# Designing a minibinder for a DUF6916 domain protein

How does a small helical protein grip a surface where greasy side chains lie beside charged ones? On this DUF6916 domain-containing protein from Azospirillaceae, strands bearing leucine, isoleucine and valine adjoin loops rich in methionine and charge. A binder has to cover the nonpolar carbon without stranding polar groups away from water.

Every structure and binding effect here comes from a prediction model, not a laboratory test.

The target sequence: MLDIVTRDMFFPHLDKKWVLEDGGGGYLELTLVKADPMHRTKIALVQRMPFLLIFRGPSDKIANEGTYNLSHPIVGTIEGVNVVPTMDLMDPDYPGARYYQVIFC

The starting 79-residue minibinder: SLLLKFINILENPEPYSLEKVEKYIERQIKKEINSLSKKQGKEIFSTVEGYYKDYPDEKIVKKVYEILKKFLKEKGLIN

Folding the sequences together gives this model.
Amino acid sequence: MLDIVTRDMFFPHLDKKWVLEDGGGGYLELTLVKADPMHRTKIALVQRMPFLLIFRGPSDKIANEGTYNLSHPIVGTIEGVNVVPTMDLMDPDYPGARYYQVIFC
Amino acid sequence: SLLLKFINILENPEPYSLEKVEKYIERQIKKEINSLSKKQGKEIFSTVEGYYKDYPDEKIVKKVYEILKKFLKEKGLIN
């Protein structure tokens, strides 16, 4: 379930490939580039520290904002993840890359 | 939603340049401003204002706050 997912499940897999699937046979390979706690959030008395993930994707294939399944060979599949395109990190090694955020609150 | 597009920048501003944030935030607001209710506008503004109150000296946080405030006022979604 999404409410038991923690940052520690993702942090060891920074710079690793993850797969985003739309349930209709479409898929997108992403690289996890950030897994950060949301220390600034105004949510009080939560059971899980909120965190966010940033994924880098290819320049020529786009995922629109929506709900997807997110998988990694070791972590497994996390279903029903809300994925939102976000601002380019402007990494000179990856010109034109597209970035996506996932938030767990 | 519009707020979700700002959250990463507000929580972790350090990898982003001020100039790029300004252009990005303006673009995202322009795309969605006409579909926002007054209630939605007030809720988004209240959240962003909270970040600004806590981090008023961070240029990126201040810029996001100022741009959002400008567009919401111009559209009549906040006072």

Each trial makes substitutions in the binder and is compared with the parent sequence, the best design up to that point.

## Trial 1: Y24E and Y55W

Do Y24E and Y55W improve binding? No, predicted binding falls sharply. In the parent, Tyr24 in helix 2 rests on target Thr86 and Met87, and loop residue Tyr55 lies against target Arg40. The variant has no reliable pose. A charge beside methionine or a bulkier ring beside arginine could each be responsible.

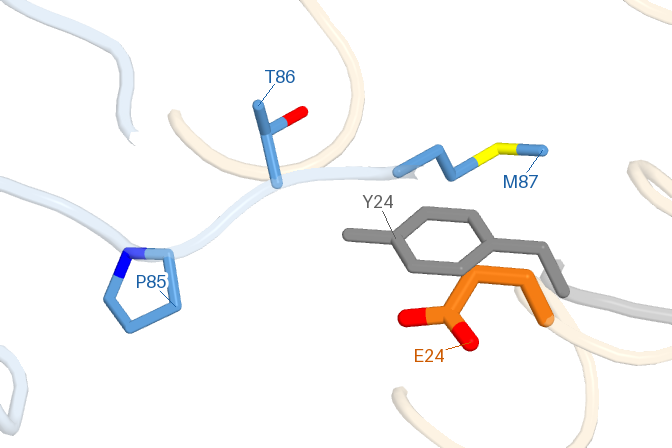
Y24E near target Pro85, Thr86 and Met87, with the old side chain gray, the new one orange and target residues blue. The close-ups each come from a single predicted structure, whose polar contacts are dashed; a bond that most other predictions lack is treated as absent in the text.

## Trial 2: L10I

Is L10I a gain or a loss? A predicted loss. Position 10, in helix 1, hydrogen-bonds to target Arg40 through its backbone with either side chain. Neighbouring Glu11 loses its own backbone bond to Arg40, though new contacts appear elsewhere. Isoleucine branches close to the backbone and may suit this helix less well.

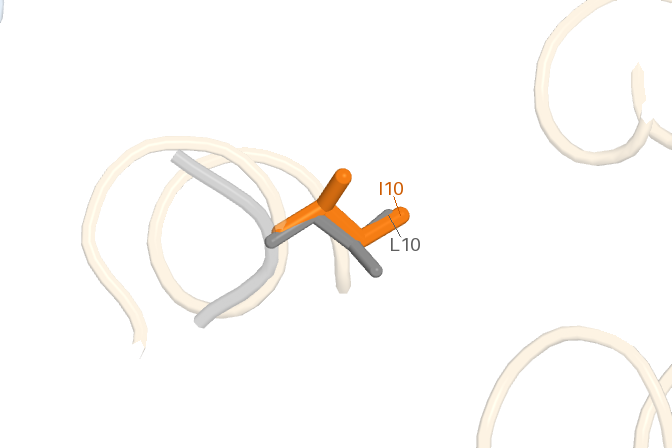
L10I, with no target residue near enough to draw.

## Trial 3: E11Y and K20Q

Is the target held less tightly after E11Y and K20Q? Yes, far less tightly in the prediction, with no dependable pose. Glu11 normally hydrogen-bonds to the backbone of target Arg40 and Thr41, while Lys20 in helix 2 lies on target Met87 and Met90. Tyrosine probably cannot replace the carboxylate, but this pair does not separate the two effects.

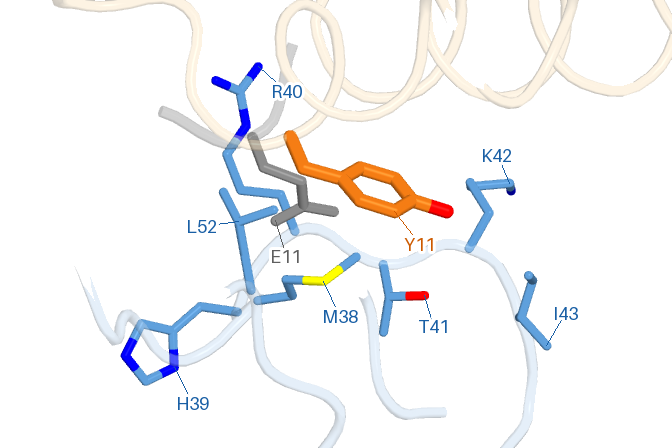
E11Y beside the target loop from Met38 to Ile43.

## Trial 4: N12F

Suppose N12F is present: is the binder poorer? No, it is predicted to be better. Asn12, in the loop after helix 1, touches only target Asp36. Phenylalanine reaches target Lys34, Asp36, Met38 and Leu52, plausibly burying nonpolar surface that the small amide leaves open. Elsewhere, binder Lys5 gains a salt bridge to target Glu65, and binder Tyr51 a hydrogen bond to the backbone of target Lys42. N12F joins the parent sequence.

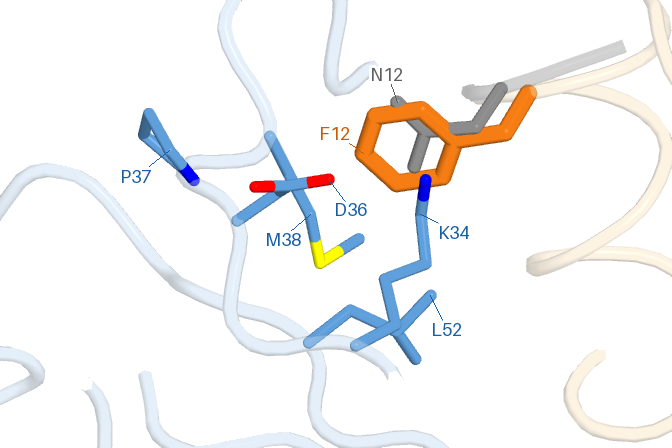
N12F among target Lys34, Asp36, Met38 and Leu52.

## Trial 5: F12V and Y51K

Is a variant with F12V and Y51K preferred over the parent? No, the model strongly favors the parent and cannot place the variant with confidence. Valine shortens the reach of position 12, and lysine replaces a helix 3 ring that lies along target Arg40, Thr41 and Lys42. Either could be costly.

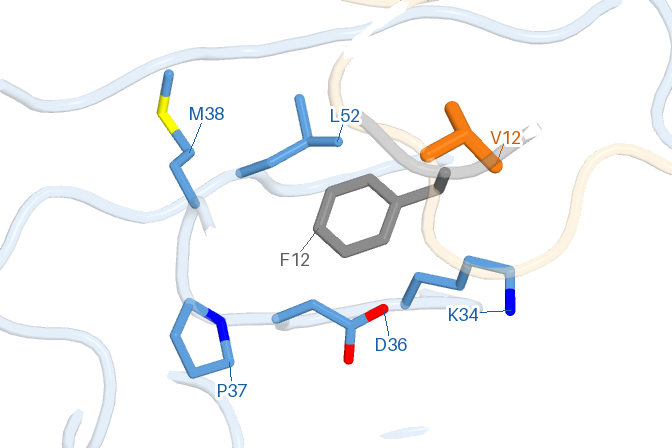
F12V near target Asp36, Met38 and Leu52.

## Trial 6: E11S and Y24W

Is complex formation favored or disfavored by E11S and Y24W? Heavily disfavored, by computation, and no clear pose emerges. Serine may be too short to reach the backbone of target Thr41 as Glu11 does, while tryptophan may crowd target Met87, where Tyr24 sits.

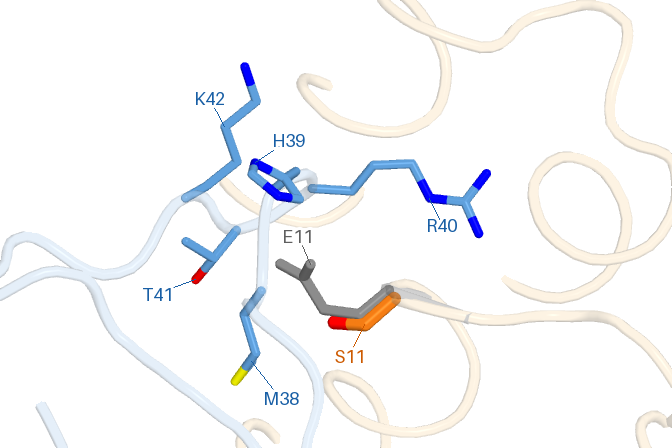
E11S beside target Met38, Arg40 and Thr41.

## Trial 7: L10F and Y51Q

Do L10F and Y51Q improve binding? No, modelled binding drops steeply and the pose becomes uncertain. Phenylalanine adds bulk where Leu10 bonds to target Arg40 through its backbone. Glutamine removes the Tyr51 ring from the same target loop. Their shares of the loss are unknown.

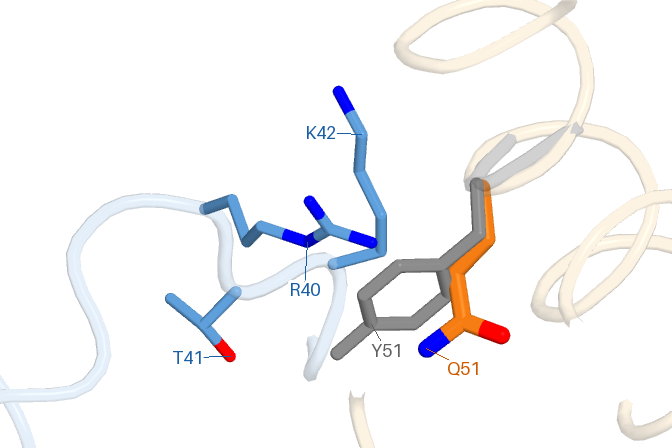
Y51Q near target Arg40, Thr41 and Lys42, with the variant laid onto the earlier pose.

## Trial 8: F12I

Is F12I a gain or a loss? A large predicted loss, leaving no trustworthy pose. This substitution stands alone, so it shows that hydrophobicity at position 12 is not enough. The flat, longer phenyl ring probably spans target Asp36, Met38 and Leu52 in a way isoleucine cannot.

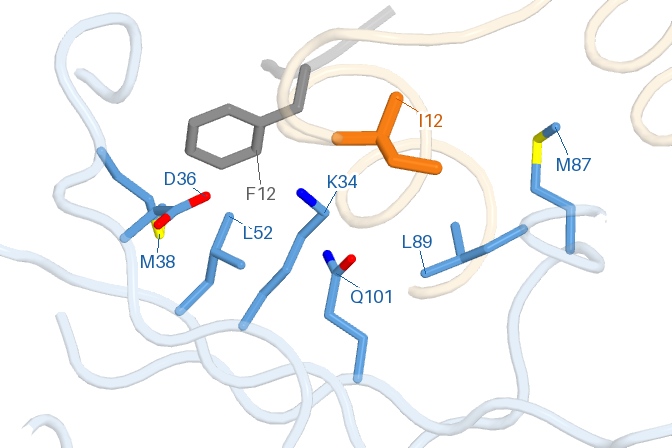
F12I with target Lys34, Asp36, Met38 and Leu52.

## Trial 9: P15F and T47I

Is the target held less tightly after P15F and T47I? No, it is expected to be held more tightly. Loop residue Pro15 touches target Leu89, whereas Phe15 lies on target Lys34 and Ile54, and Phe12 gives up its Lys34 contact. In helix 3, Ile47 only grazes target Lys42, against which Thr47 packs. The second ring on the strands is the likelier source of the gain, though it is not tested alone. Both substitutions are carried forward.

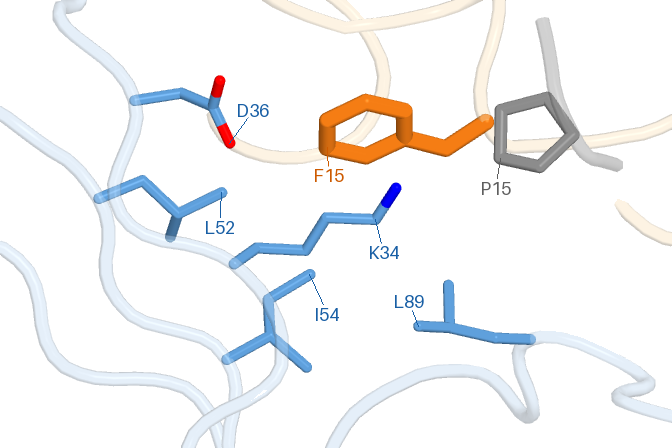
P15F near target Lys34, Ile54 and Leu89.

## Trial 10: F12L and E58D

Suppose F12L and E58D are present: is the binder poorer? Yes, much poorer in the model, which finds no convincing pose. Leucine removes the ring from target Met38 and Leu52. Aspartate keeps the charge of loop residue Glu58 but may be too short for its salt bridge to target Arg40.

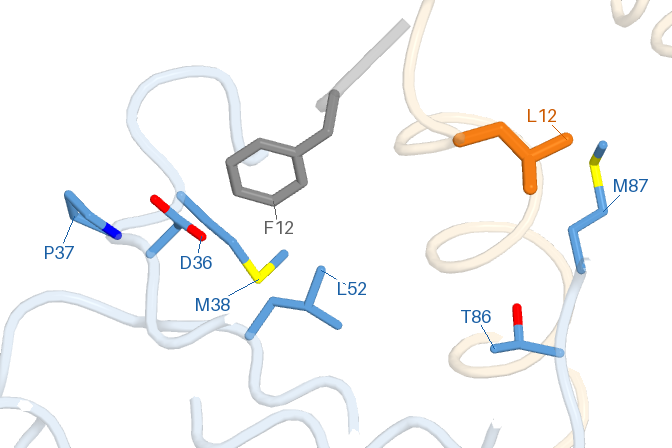
F12L near target Asp36, Met38 and Leu52, with the variant laid onto the earlier pose.

## Trial 11: L10K and Y16N

Is a variant with L10K and Y16N preferred? No, the parent is predicted to bind better, and the variant docks differently. Position 10 loses its backbone bond to target Arg40, and the lysine just brushes target Pro73, Ile74 and Val75. Loop residue Tyr16 covers target Met87 and Leu89, but Asn16 makes no lasting contact. Losing that cover may help dislodge the binder.

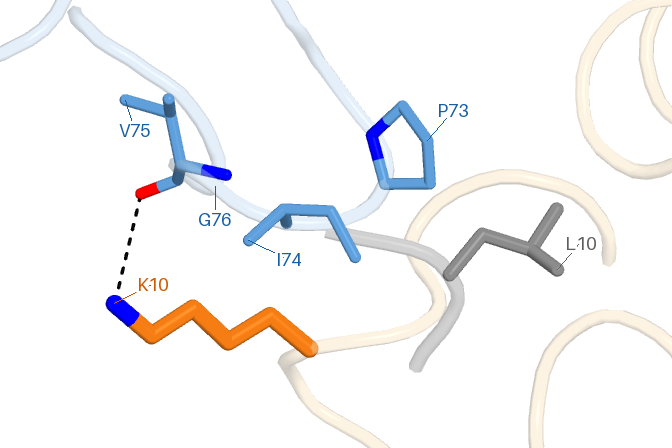
L10K near target Pro73, Ile74 and Val75, with the old binder laid onto the new pose.

## Trial 12: E11Y and K20R

Is complex formation favored or disfavored by E11Y and K20R? Strongly disfavored in the prediction, without a reliable pose. In this parent, Glu11 bonds to the backbone of target His39, Arg40 and Thr41. Arginine keeps the charge and long chain of Lys20 near target Met87 and Met90, so suspicion falls mainly on the lost glutamate.

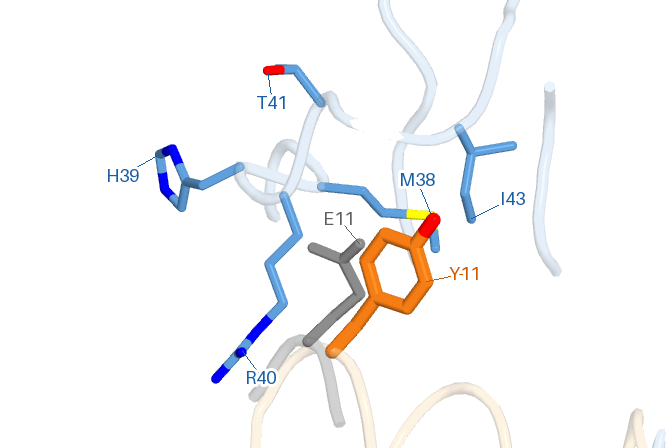
E11Y beside target His39, Arg40 and Thr41.

## Trial 13: K20Q and E32K

Do K20Q and E32K improve binding? Yes, predicted binding rises. Gln20 trades the lysine's packing on target Met87 and Met90 for a hydrogen bond to the backbone of target Asp88. Position 32, in helix 2, has no steady target contact before or after, though its charge reversal could act indirectly. Helix 1 also gains contacts with target Met38, Glu65 and Ile103. Both substitutions enter the parent sequence, and their success points further toward E11Y as the trouble in trial 3.

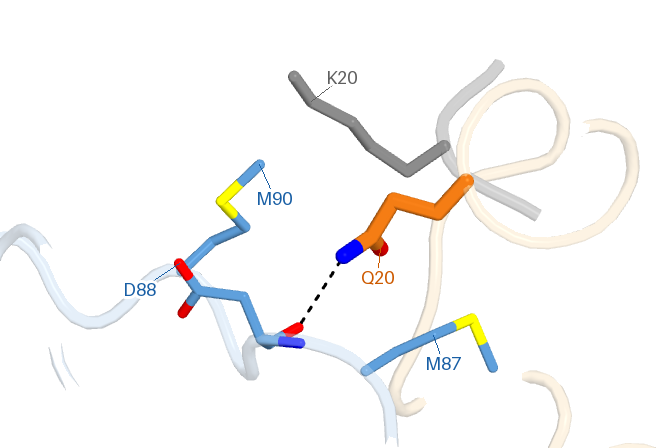
K20Q near target Met87, Asp88 and Met90.

## Trial 14: Y51K

Is Y51K a gain or a loss? A large computed loss. Tyr51 packs on target Arg40 and Lys42 and bonds to the Lys42 backbone. Lysine bonds to the Arg40 backbone instead, but loses that packing and brings positive charge to an already positive loop. Binder Leu4, Ile7 and Val21 also lose nonpolar contacts, suggesting that Tyr51 helps seat the wider interface.

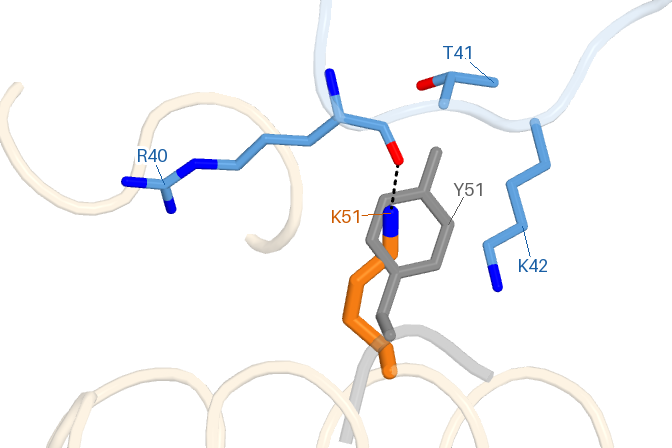
Y51K beside target Arg40, Thr41 and Lys42.

## Trial 15: I7S and Y24V

Is the target held less tightly after I7S and Y24V? Yes, far less tightly as modelled, and the pose is unresolved. Ile7 in helix 1 nestles among target Met38, Ile43 and Ile103. Tyr24 covers target Thr86 and Met87 and bonds to the backbone of target Pro85. Both replacements are smaller and probably leave gaps.

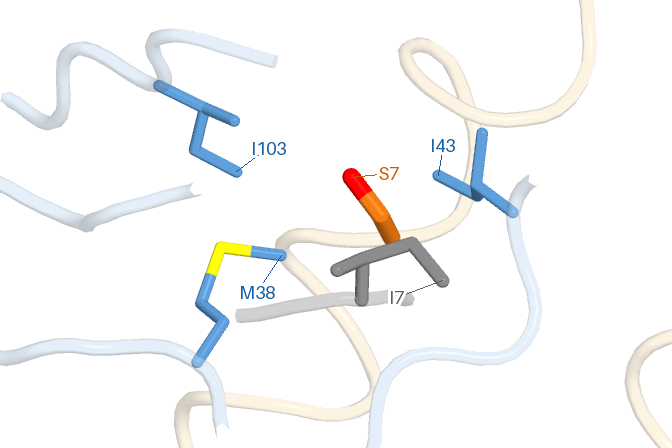
I7S near target Met38, Ile43 and Ile103, with the variant laid onto the earlier pose.

## Trial 16: F12L and F15Y

Suppose F12L and F15Y are present: is the binder poorer? Yes, it is predicted to be far poorer. Leu12 keeps target Asp36 and Leu52 but misses Met38. Tyr15 keeps target Lys34 and gains a hydrogen bond to Asp36, but leaves Ile54. The new bond apparently does not repay the lost packing.

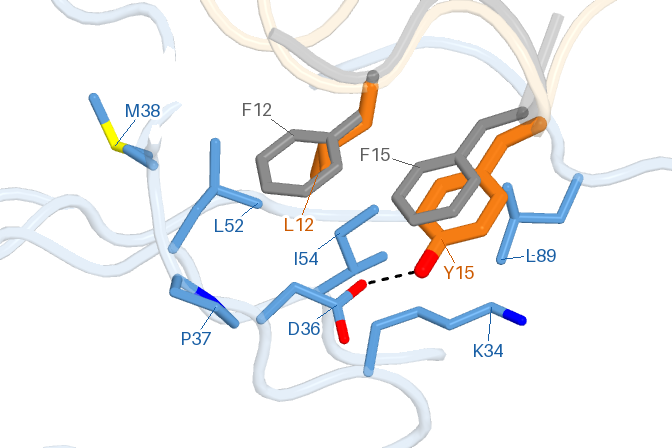
F12L and F15Y among target Lys34, Asp36, Met38, Leu52 and Ile54.

## Trial 17: F12Y and Y51F

Is a variant with F12Y and Y51F preferred? No, the prediction favors the parent by a wide margin. Tyr12 bonds to the backbone of target Pro37 but loses Met38. Phe51 stays on target Arg40 but, lacking a hydroxyl, loses its bond to the Lys42 backbone, along with the packing there. Binder Ile7 also leaves target Met38 and Ile43. Either the added hydroxyl or the missing one could explain the loss.

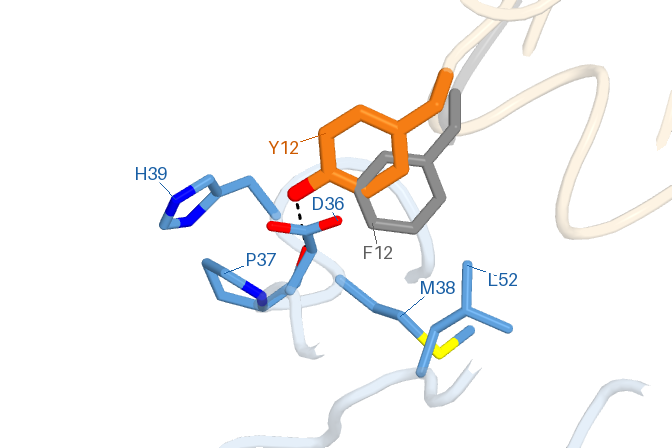
F12Y near target Asp36, Pro37, Met38 and Leu52.

## What this target wants

The best design comes from trial 13 and carries N12F, P15F, K20Q, E32K and T47I. It is predicted to bind far better than the start, with a confidently modelled interface.

Its sequence: SLLLKFINILEFPEFYSLEQVEKYIERQIKKKINSLSKKQGKEIFSIVEGYYKDYPDEKIVKKVYEILKKFLKEKGLIN

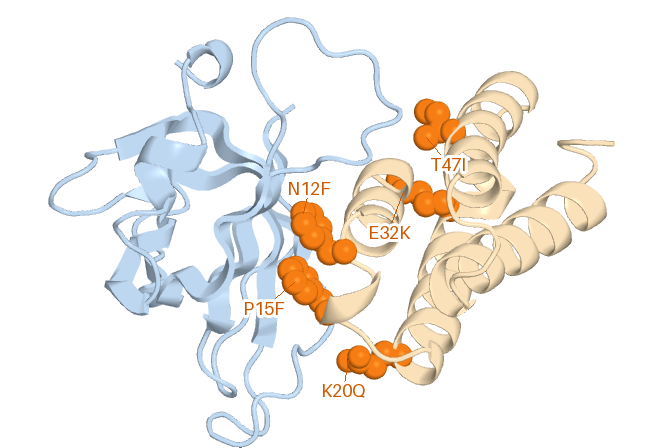
The final complex, with the target pale blue, the binder pale orange and side chains that differ from the start as orange spheres.

The predictions favor broad nonpolar cover on the target's strands: binder Phe12 over Leu52 and nearby Met38, Phe15 over Lys34 and Ile54, and Ile7 among Met38, Ile43 and Ile103. Along the target loop around Met87, they favor tyrosines at binder positions 16 and 24, with Gln20 bonding to the backbone.

At the target's positive Arg40 loop, the favored design offers hydrogen bonds and opposite charge. Binder Glu11 and Tyr51 reach the loop's backbone, while binder Asp54 and Glu58 pair with target Lys42 and Arg40, and binder Tyr55 rests on Arg40.

The clearest things to avoid, each tested alone, are isoleucine at binder position 10 or 12 and lysine at 51. Replacing Glu11 or Tyr24, or adding a hydroxyl to Phe12 or Phe15, also fares badly in the predictions, though only ever in combination with another substitution.